# Side-chain changes in a minibinder against MmeI

The target is the type IIL restriction-modification enzyme MmeI from Alphaproteobacteria.

Target sequence: MITGNAAYDGGYLFFTTDEYRDLVRRYPAASAWFRRVAGTSEFNDGKVRWCLWIEDADLDNAKSIPEIADRIEGVLNYRRGGGEVAQTLVGRPHQFRYRHLADRHLILVPQVSAEDRPFLPVGFLDSRIVITHLAHVLYDGGLPSFALLSSKLHQIWVHTLAGRLGNGVRYSSNLCWNTFPVPTLTEKNKADLTRCAEDILLAREAHFPATIADLYDPDAMPDDLRAAHERNDEVLERIYIGRRFRNDTERLEKLFELYTRVTAGQGATKKQKAKATA

Starting minibinder sequence: FGGKTLEQLFEMAEFYLRGAERGDYGSELMARDLLKAIFQRLVVIRDLAMIARLKPFFIRYLRAEQRRMRREQ

Backbone model:
């Protein structure tokens, strides 16, 4: 898991939905140079934004559109006025600083979450969506990883190890997911977790147009969504210890035990896992 | 906490955990920040004996936090 793509663009590579629709109406072929963009706010509040996503081979064609040429010039001027990092980017004003994409799926983890949420909500998103640096990303994360990230086991690990920001929890890939101990999963375990993850996603969909912020409100979380999360925890906790944990103390004790065992035996596996998710 | 050794951080964590267990909220907050700082260093150096030493400190912190929340909320 890593932080999403910092653009370092001064805002010039981003379009509102109205700006995107108007441009594509006038220049239909331009839709090929846009992607949907998401960060923590877009995920929590169900907001839609767009960004320019232009390969070097398409630059001349994209710049033939006056509005796109103006946006690229805005990026160039912004970076020319910046520090040492900005100067390394003046050669590609049509592009984000970072350009990580998934091949299949991505999992979005909010940068900040309210401490009183009953569960930590994570997003399972299309591989073509660009994630901003205002969220964390597990690139090509599967539904078993979604189930793990959605668990009370992961939540207690995050609440124990993450920083605080007011009444919120500030997520860190390096302290949270990248240290989160997972036992070896059988093919049956992965199939069971896939079903749990699908049940959570279907329960969210059943409440459309409710946002993630609405669904994970501690006072208003729907019973079917809560039940889907509770079934996920039942399956996961049986994978970890063969039963439900009695409390958060027991959860944390097991997680530290597993962390020690996994770290002692598998330093190379941790590097391979992080490389596979990038 | 920069400039302190791991041993100094563990000694400080023991001190503030005792305060947290007596119900001092200021000590509870200091213990939380110290235990996070220790864990952050141990992730880098991969010292498993020190991870095993750290575990009971986090459990004591969690118990102290839970006792306070039951009394004040």
């Amino acid at each position: 898991m890593i932080t999403g793509n910092a653009a370092y663009d001064g805002g010039y590579l981003f379009f509102t939905t109205d700006e995107y629709r108007d441009l594509v109406r006038r220049y239909p072929a331009a839709s090929a140079w846009f992607r949907r963009v998401a960060g923590t706010s877009e995920f929590n509040d169900g907001k839609v934004r767009w960004c320019l996503w232009i390969e070097d081979a398409d630059l001349d064609n994209a710049k033939s559109i006056p509005e796109i040429a103006d946006r690229i010039e805005g990026v160039l001027n912004y970076r020319r006025g910046g520090g040492e990092v900005a100067q390394t980017l003046v050669g590609r004003p049509h592009q984000f600083r970072y350009r990580h994409l998934a091949d299949r799926h991505l999992i979005l983890v909010p940068q900040v979450s309210a401490e009183d949420r009953p569960f930590l909500p994570v997003g399972f998103l299309d591989s073509r969506i660009v994630i901003t640096h205002l969220a964390h990303v597990l690139y090509d994360g599967g539904l078993p990883s979604f189930a793990l990230l959605s668990s009370k086991l992961h939540q207690i690990w995050v609440h124990t190890l993450a920083g605080r920001l007011g009444n919120g929890v500030r997520y860190s890939s390096n302290l949270c997911w990248n240290t989160f101990p997972v036992p070896t999963l059988t093919e049956k375990n992965k199939a069971d977790l896939t079903r749990c993850a699908e049940d959570i996603l279907l329960a969210r969909e059943a409440h459309f147009p409710a946002t993630i912020a609405d669904l994970y409100d501690p006072d208003a979380m729907p019973d079917d969504l809560r039940a889907a999360h509770e079934r996920n925890d039942e399956v996961l906790e049986r994978i970890y210890i063969g039963r439900r944990f009695r409390n958060d103390t027991e959860r944390l004790e097991k997680l530290f035990e597993l962390y020690t065992r996994v770290t002692a035996g598998q330093g190379a596996t941790k590097k391979q896992k992080a490389k596979a998710t990038a | 906490f920069g400039g302190k050794t791991l041993e100094q951080l563990f000694e400080m964590a023991e001190f503030y955990l005792r305060g947290a267990e007596r119900g001092d909220y200021g000590s509870e907050l200091m213990a939380r920040d110290l235990l996070k700082a220790i864990f952050q260093r141990l992730v880098v150096i991969r010292d498993l004996a020190m991870i095993a030493r750290l575990k009971p400190f986090f459990i004591r912190y969690l118990r102290a936090e839970q006792r306070r929340m039951r009394r004040e909320q």

Every structure and binding outcome here is computed rather than measured.

The first mutant is R63T+E65D, and its predicted affinity matches that of the starting design, our initial baseline. Both positions lie in the binder's third helix. R63 only grazes target T249 and E253, and threonine still grazes T249. E65 sits near another negative charge, target E115, while the shorter aspartate makes no lasting contact. Little seems to be gained or lost, and neither change is kept.

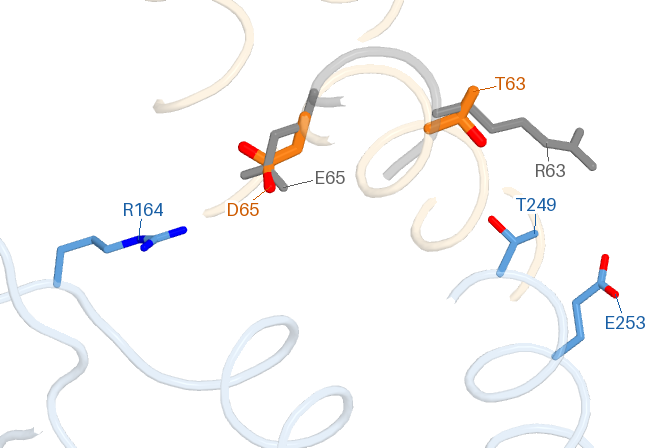
R63T+E65D near target R164, T249 and E253, with old side chains in gray, new ones in orange and target residues in blue. Each close-up shows one of several predicted models, with close polar atoms joined by dashes; the text follows the consensus of the predictions, so the two can differ.

In simulations of the complex, I59R is predicted to bind far less favorably than the baseline. The isoleucine, in helix 3, rests against target T249, L252 and E253. With arginine, the binder cannot be placed reliably, so there are no new contacts to inspect. A long, charged side chain probably fits this spot poorly, even with a glutamate nearby. I59 stays.

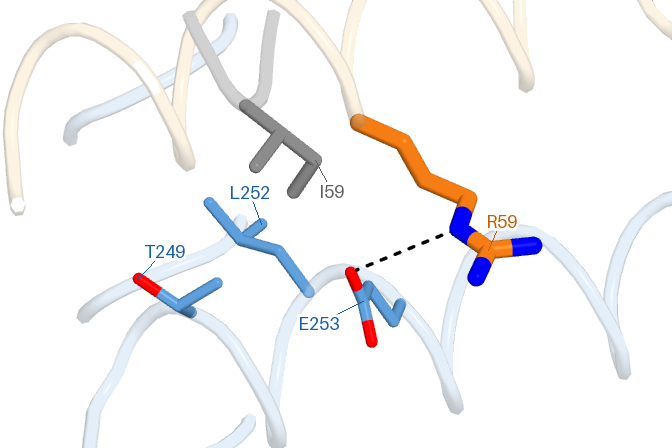
I59R beside target T249, L252 and E253.

Carrying L48E+F58V, the design is expected to bind much more weakly. In helix 3, L48 lies against target T263 and A264, and F58 against target T160, L161 and F256. The mutant has no dependable binding position. Burying a charge at 48 could be costly, as could placing valine, a poor helix former, at 58, but the effects cannot be separated. Both changes are dropped.

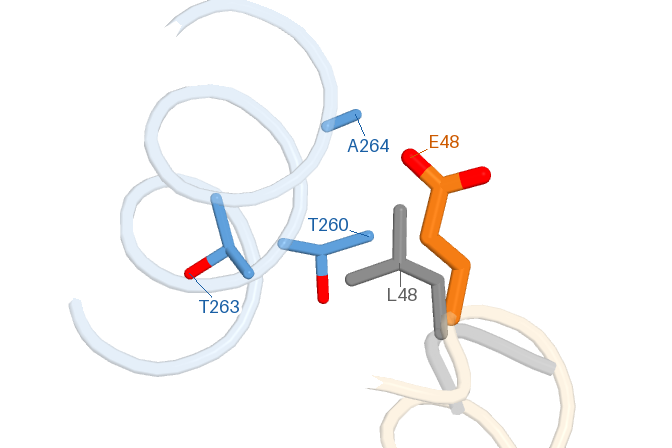
L48E, overlaid on the earlier design's pose, with target T260, T263 and A264.

When M50S is modeled, the complex is essentially unaffected. Neither methionine nor serine makes sustained contact with the target from this helix 3 position, which likely explains the tolerance. Binder L62 picks up a contact with target I156, but the baseline stands.

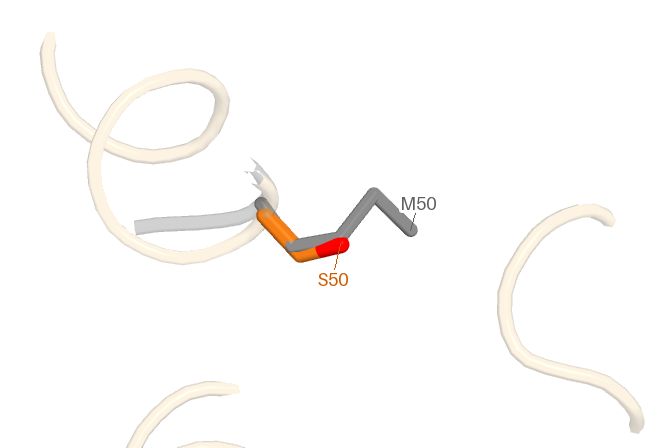
M50S, with the old binder overlaid on the new pose and no target residue close enough to draw.

F39T+I51Y produces far looser predicted binding than the baseline. F39, in helix 2, nestles among target W157, L161, L175, T179, F256 and Y259, and I51 meets that same Y259 from helix 3. The mutant yields no trustworthy arrangement of the two proteins. Threonine may underfill this largely hydrophobic pocket, tyrosine may crowd its edge, or both. Neither is kept.

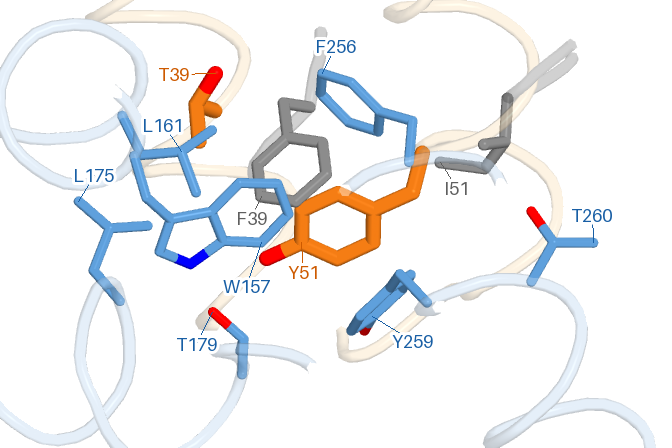
F39T+I51Y among target W157, L161, L175, T179, F256, Y259 and T260.

Predicted binding with F58M improves greatly. Methionine touches the same target residues as phenylalanine: T160, L161 and F256. The differences appear elsewhere. Binder Q66 gains a hydrogen bond to target D248, and binder K36 and R46 reach target L175 and T263, respectively, while binder F39 loses target F256 and binder L62 loses target T249. Replacing a rigid ring with a slimmer, flexible chain may let the helices settle better. This mutant becomes the baseline.

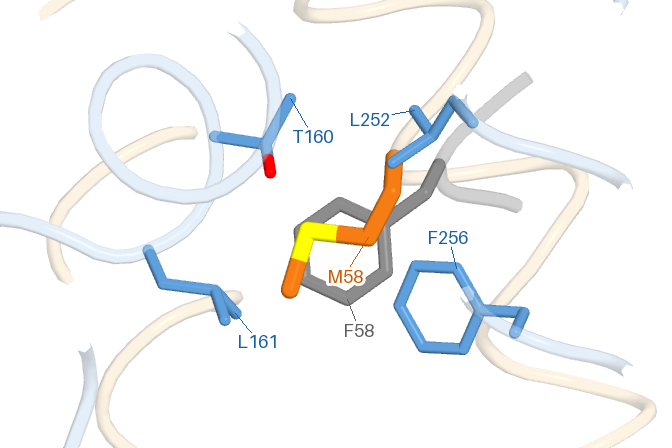
F58M with target T160, L161, L252 and F256.

Next is M69R, and computed affinity worsens. Near the end of helix 3, methionine lies across target E115 and D116. Arginine keeps touching E115 and forms a salt bridge with it, but gives up D116. Binder E72 also loses its like-charge encounter with target E115. The charges look better matched, so perhaps methionine's packing is worth more than an ion pair that must compete with water. M69 stays.

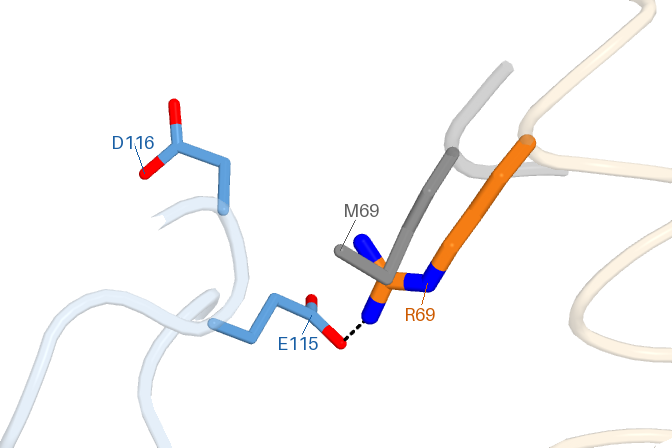
M69R beside target E115 and D116.

The R32S mutant is predicted to bind more favorably than the baseline. The helix 2 arginine presses against target R164, bringing positive charges together. Serine only brushes target A162 and R164, which plausibly relieves the repulsion. Binder Y25 also gains a hydrogen bond to the backbone of target G166, and binder E65 settles against target H159. R32S joins F58M in the baseline.

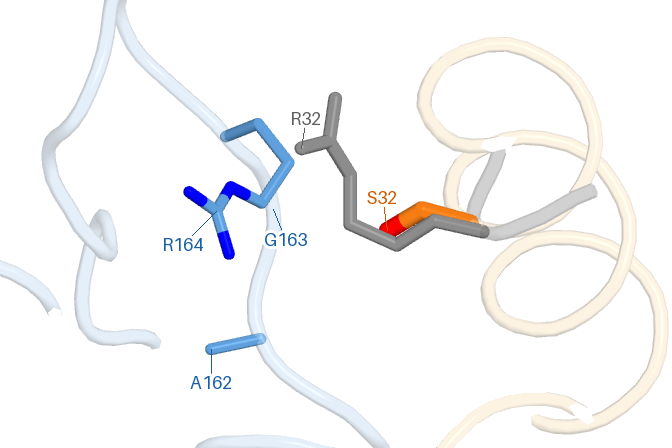
R32S near target A162, G163 and R164.

With V43S+E65M, the design is predicted to bind about as well as before. In helix 2, V43 contacts target T179, whereas serine merely skims target Y259. Binder E65 by now has a hydrogen bond to target H159 and a salt bridge to target R164, though it remains near the negative E115. Methionine trades these interactions for packing against E115 and H159, and binder L62 loses target T160. Gains and losses may cancel, and the pair is not adopted.

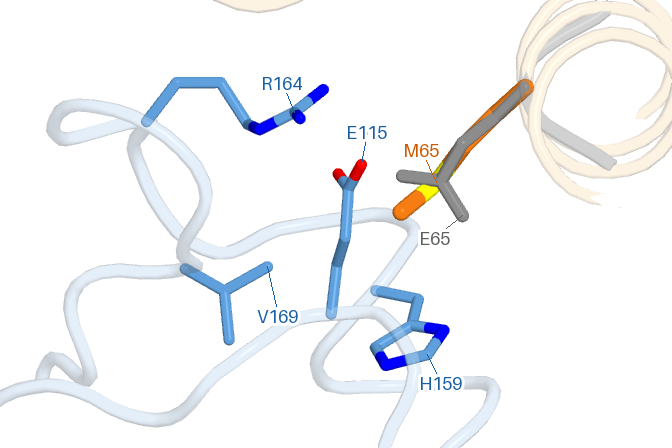
E65M with target E115, H159, R164 and V169.

When Q66I is modeled, the complex is strongly destabilized. The helix 3 glutamine touches target D248 and hydrogen-bonds to it. Isoleucine's side chain cannot make that bond and scarcely reaches target T249. Helix 2 contacts shift too: binder Y25 loses its bond to target G166, binder K36 and F39 lose target L175, and K36 instead engages target L161 and A162. Q66 may therefore help set the position of the whole binder, and it stays.

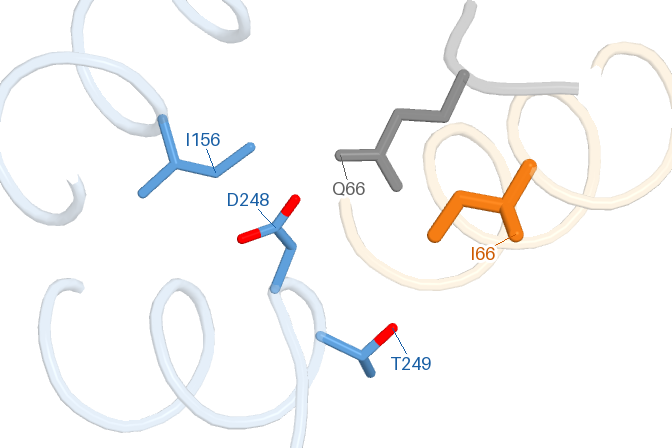
Q66I near target I156, D248 and T249.

Compared with the baseline, R46K+M58A produces tighter predicted binding. In the loop between helices 2 and 3, lysine keeps arginine's contact with target T263 and adds a hydrogen bond to target Q266. Alanine at 58 retains target F256 but no longer reaches T160 or L161. Elsewhere, binder Y25 switches its hydrogen bond from target G166 to N167, binder K36 gains target A162, and binder L62 loses target T160. Neither change can take sole credit, although position 58 apparently needs little bulk. Both enter the baseline.

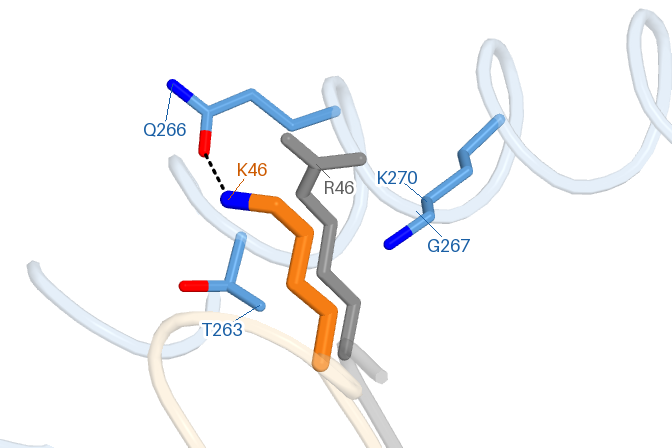
R46K with target T263, Q266, G267 and K270.

Modeled binding with L42N+Y61L worsens. In helix 2, asparagine turns leucine's glancing contact with target Y259 into a hydrogen bond. In helix 3, Y61 leans on target T160 and hydrogen-bonds to target R164, and leucine does neither. Binder Y25, V43 and L54 also lose their respective target partners, N167, T179 and F256. The new bond seems too little to offset these losses, though either change could be responsible. Both are dropped.

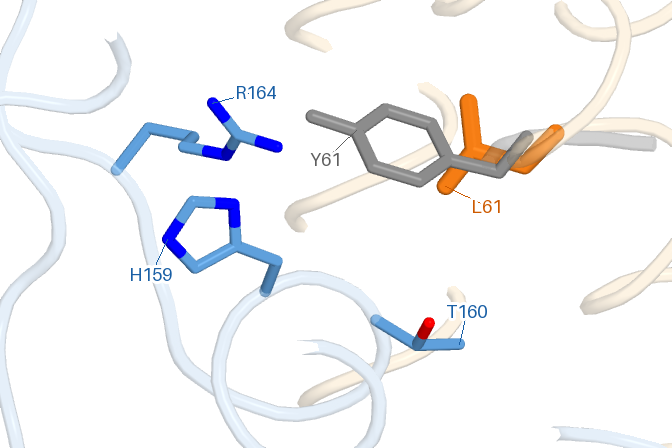
Y61L near target H159, T160 and R164.

For F39Y, predicted affinity is maintained. Tyrosine preserves the ring's contacts with target W157, L161, L175 and Y259. It replaces packing against target T179 with a hydrogen bond and adds another to the backbone of L175. These bonds may only repay the cost of taking a hydroxyl out of water. The baseline keeps F39.

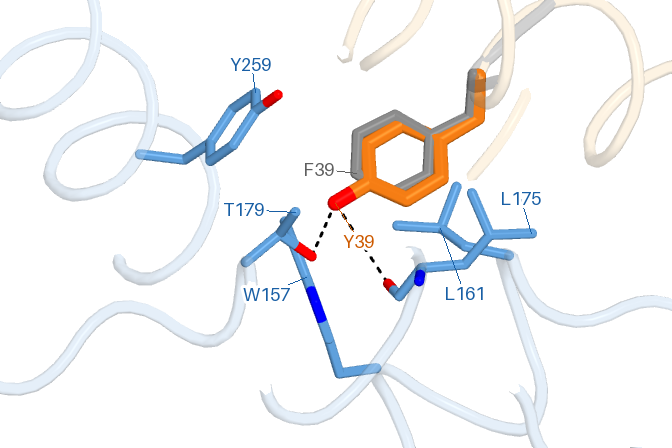
F39Y among target W157, L161, L175, T179 and Y259.

The K55Q mutant is computed to bind about as favorably as the baseline. The helix 3 lysine lies along target E253 and F256, while glutamine retains only F256. The contact with E253 therefore appears to contribute little. The change is not carried forward.

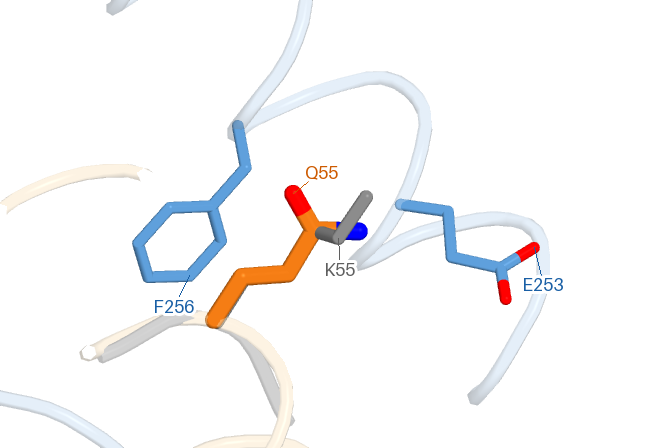
K55Q beside target E253 and F256.

Carrying I59Q+E65L, the design is expected to bind no differently. Glutamine keeps isoleucine's contacts with target T249 and L252, adding hydrogen bonds to the T249 backbone and to E253. Leucine at 65 still touches target H159, shedding both the hydrogen bond to it and the repulsion from target E115. Among other shifts, binder K55 gains a salt bridge to target E253, binder E28 approaches the like-charged target E115, and binder Y61 loses its bond to target R164. The trades seem to balance, and the baseline is unchanged.

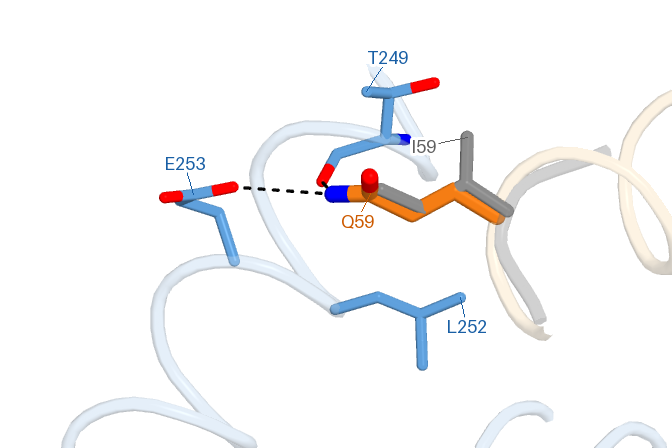
I59Q with target T249, L252 and E253.

Modeling Y25N leaves the complex about as stable as before. This helix 2 position exchanges a hydrogen bond with target N167 for one with target R164. Binder S32 also meets R164 and bonds to its backbone, while binder Y61 loses its own bond to that residue. The target loop seems to accept alternative polar partners. Y25 is retained.

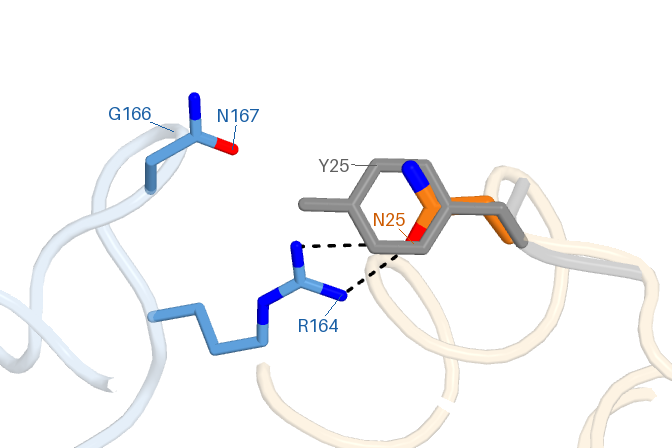
Y25N near target R164, G166 and N167.

L29A produces predicted binding equivalent to the baseline's. The helix 2 leucine rests on target R164, which alanine hardly reaches. Binder S32 now lies against R164, possibly making up the difference. The change is not kept.

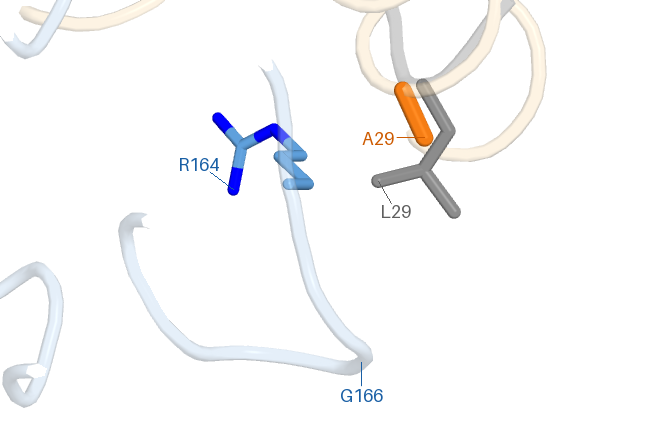
L29A beside target R164 and G166.

The best design in the series is the starting sequence with R32S+R46K+F58A. Its interface is modeled with confidence, and it is predicted to bind far better than the start.

Final sequence: FGGKTLEQLFEMAEFYLRGAERGDYGSELMASDLLKAIFQRLVVIKDLAMIARLKPFAIRYLRAEQRRMRREQ

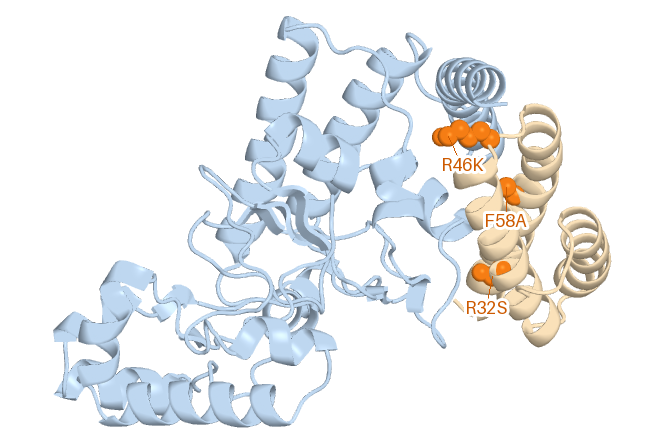
The whole final complex, with the target in pale blue, the binder in pale orange and the changed side chains S32, K46 and A58 as orange spheres.

Against this target, the predictions favor a hydrophobic center supplied by helices 2 and 3. Binder position 39 suits an aromatic ring, either phenylalanine or tyrosine, in the pocket lined by target W157, L161, L175 and Y259. Binder L48 and I51 extend the packing toward target T263 and A264, although each is only varied alongside another change. At position 58, facing target F256, methionine is favored over phenylalanine, and alanine does better still when paired with lysine at 46.

Around that center, the predictions favor glutamine at 66 to hydrogen-bond with target D248, a small neutral residue at 32 beside target R164, and methionine at 69 against target D116. Tyrosine at 61 looks worth keeping, on the evidence of a paired change. Binder positions 25, 29, 43, 50, 55, 63 and 65 tolerate the replacements tried, and 59 accepts glutamine alongside E65L.

The predictions disfavor arginine at binder positions 32, 59 and 69, isoleucine at 66, and the pairs L48E+F58V, F39T+I51Y and L42N+Y61L. An added hydrogen bond or salt bridge does not reliably improve modeled binding here, so avoid giving up existing packing just to gain one.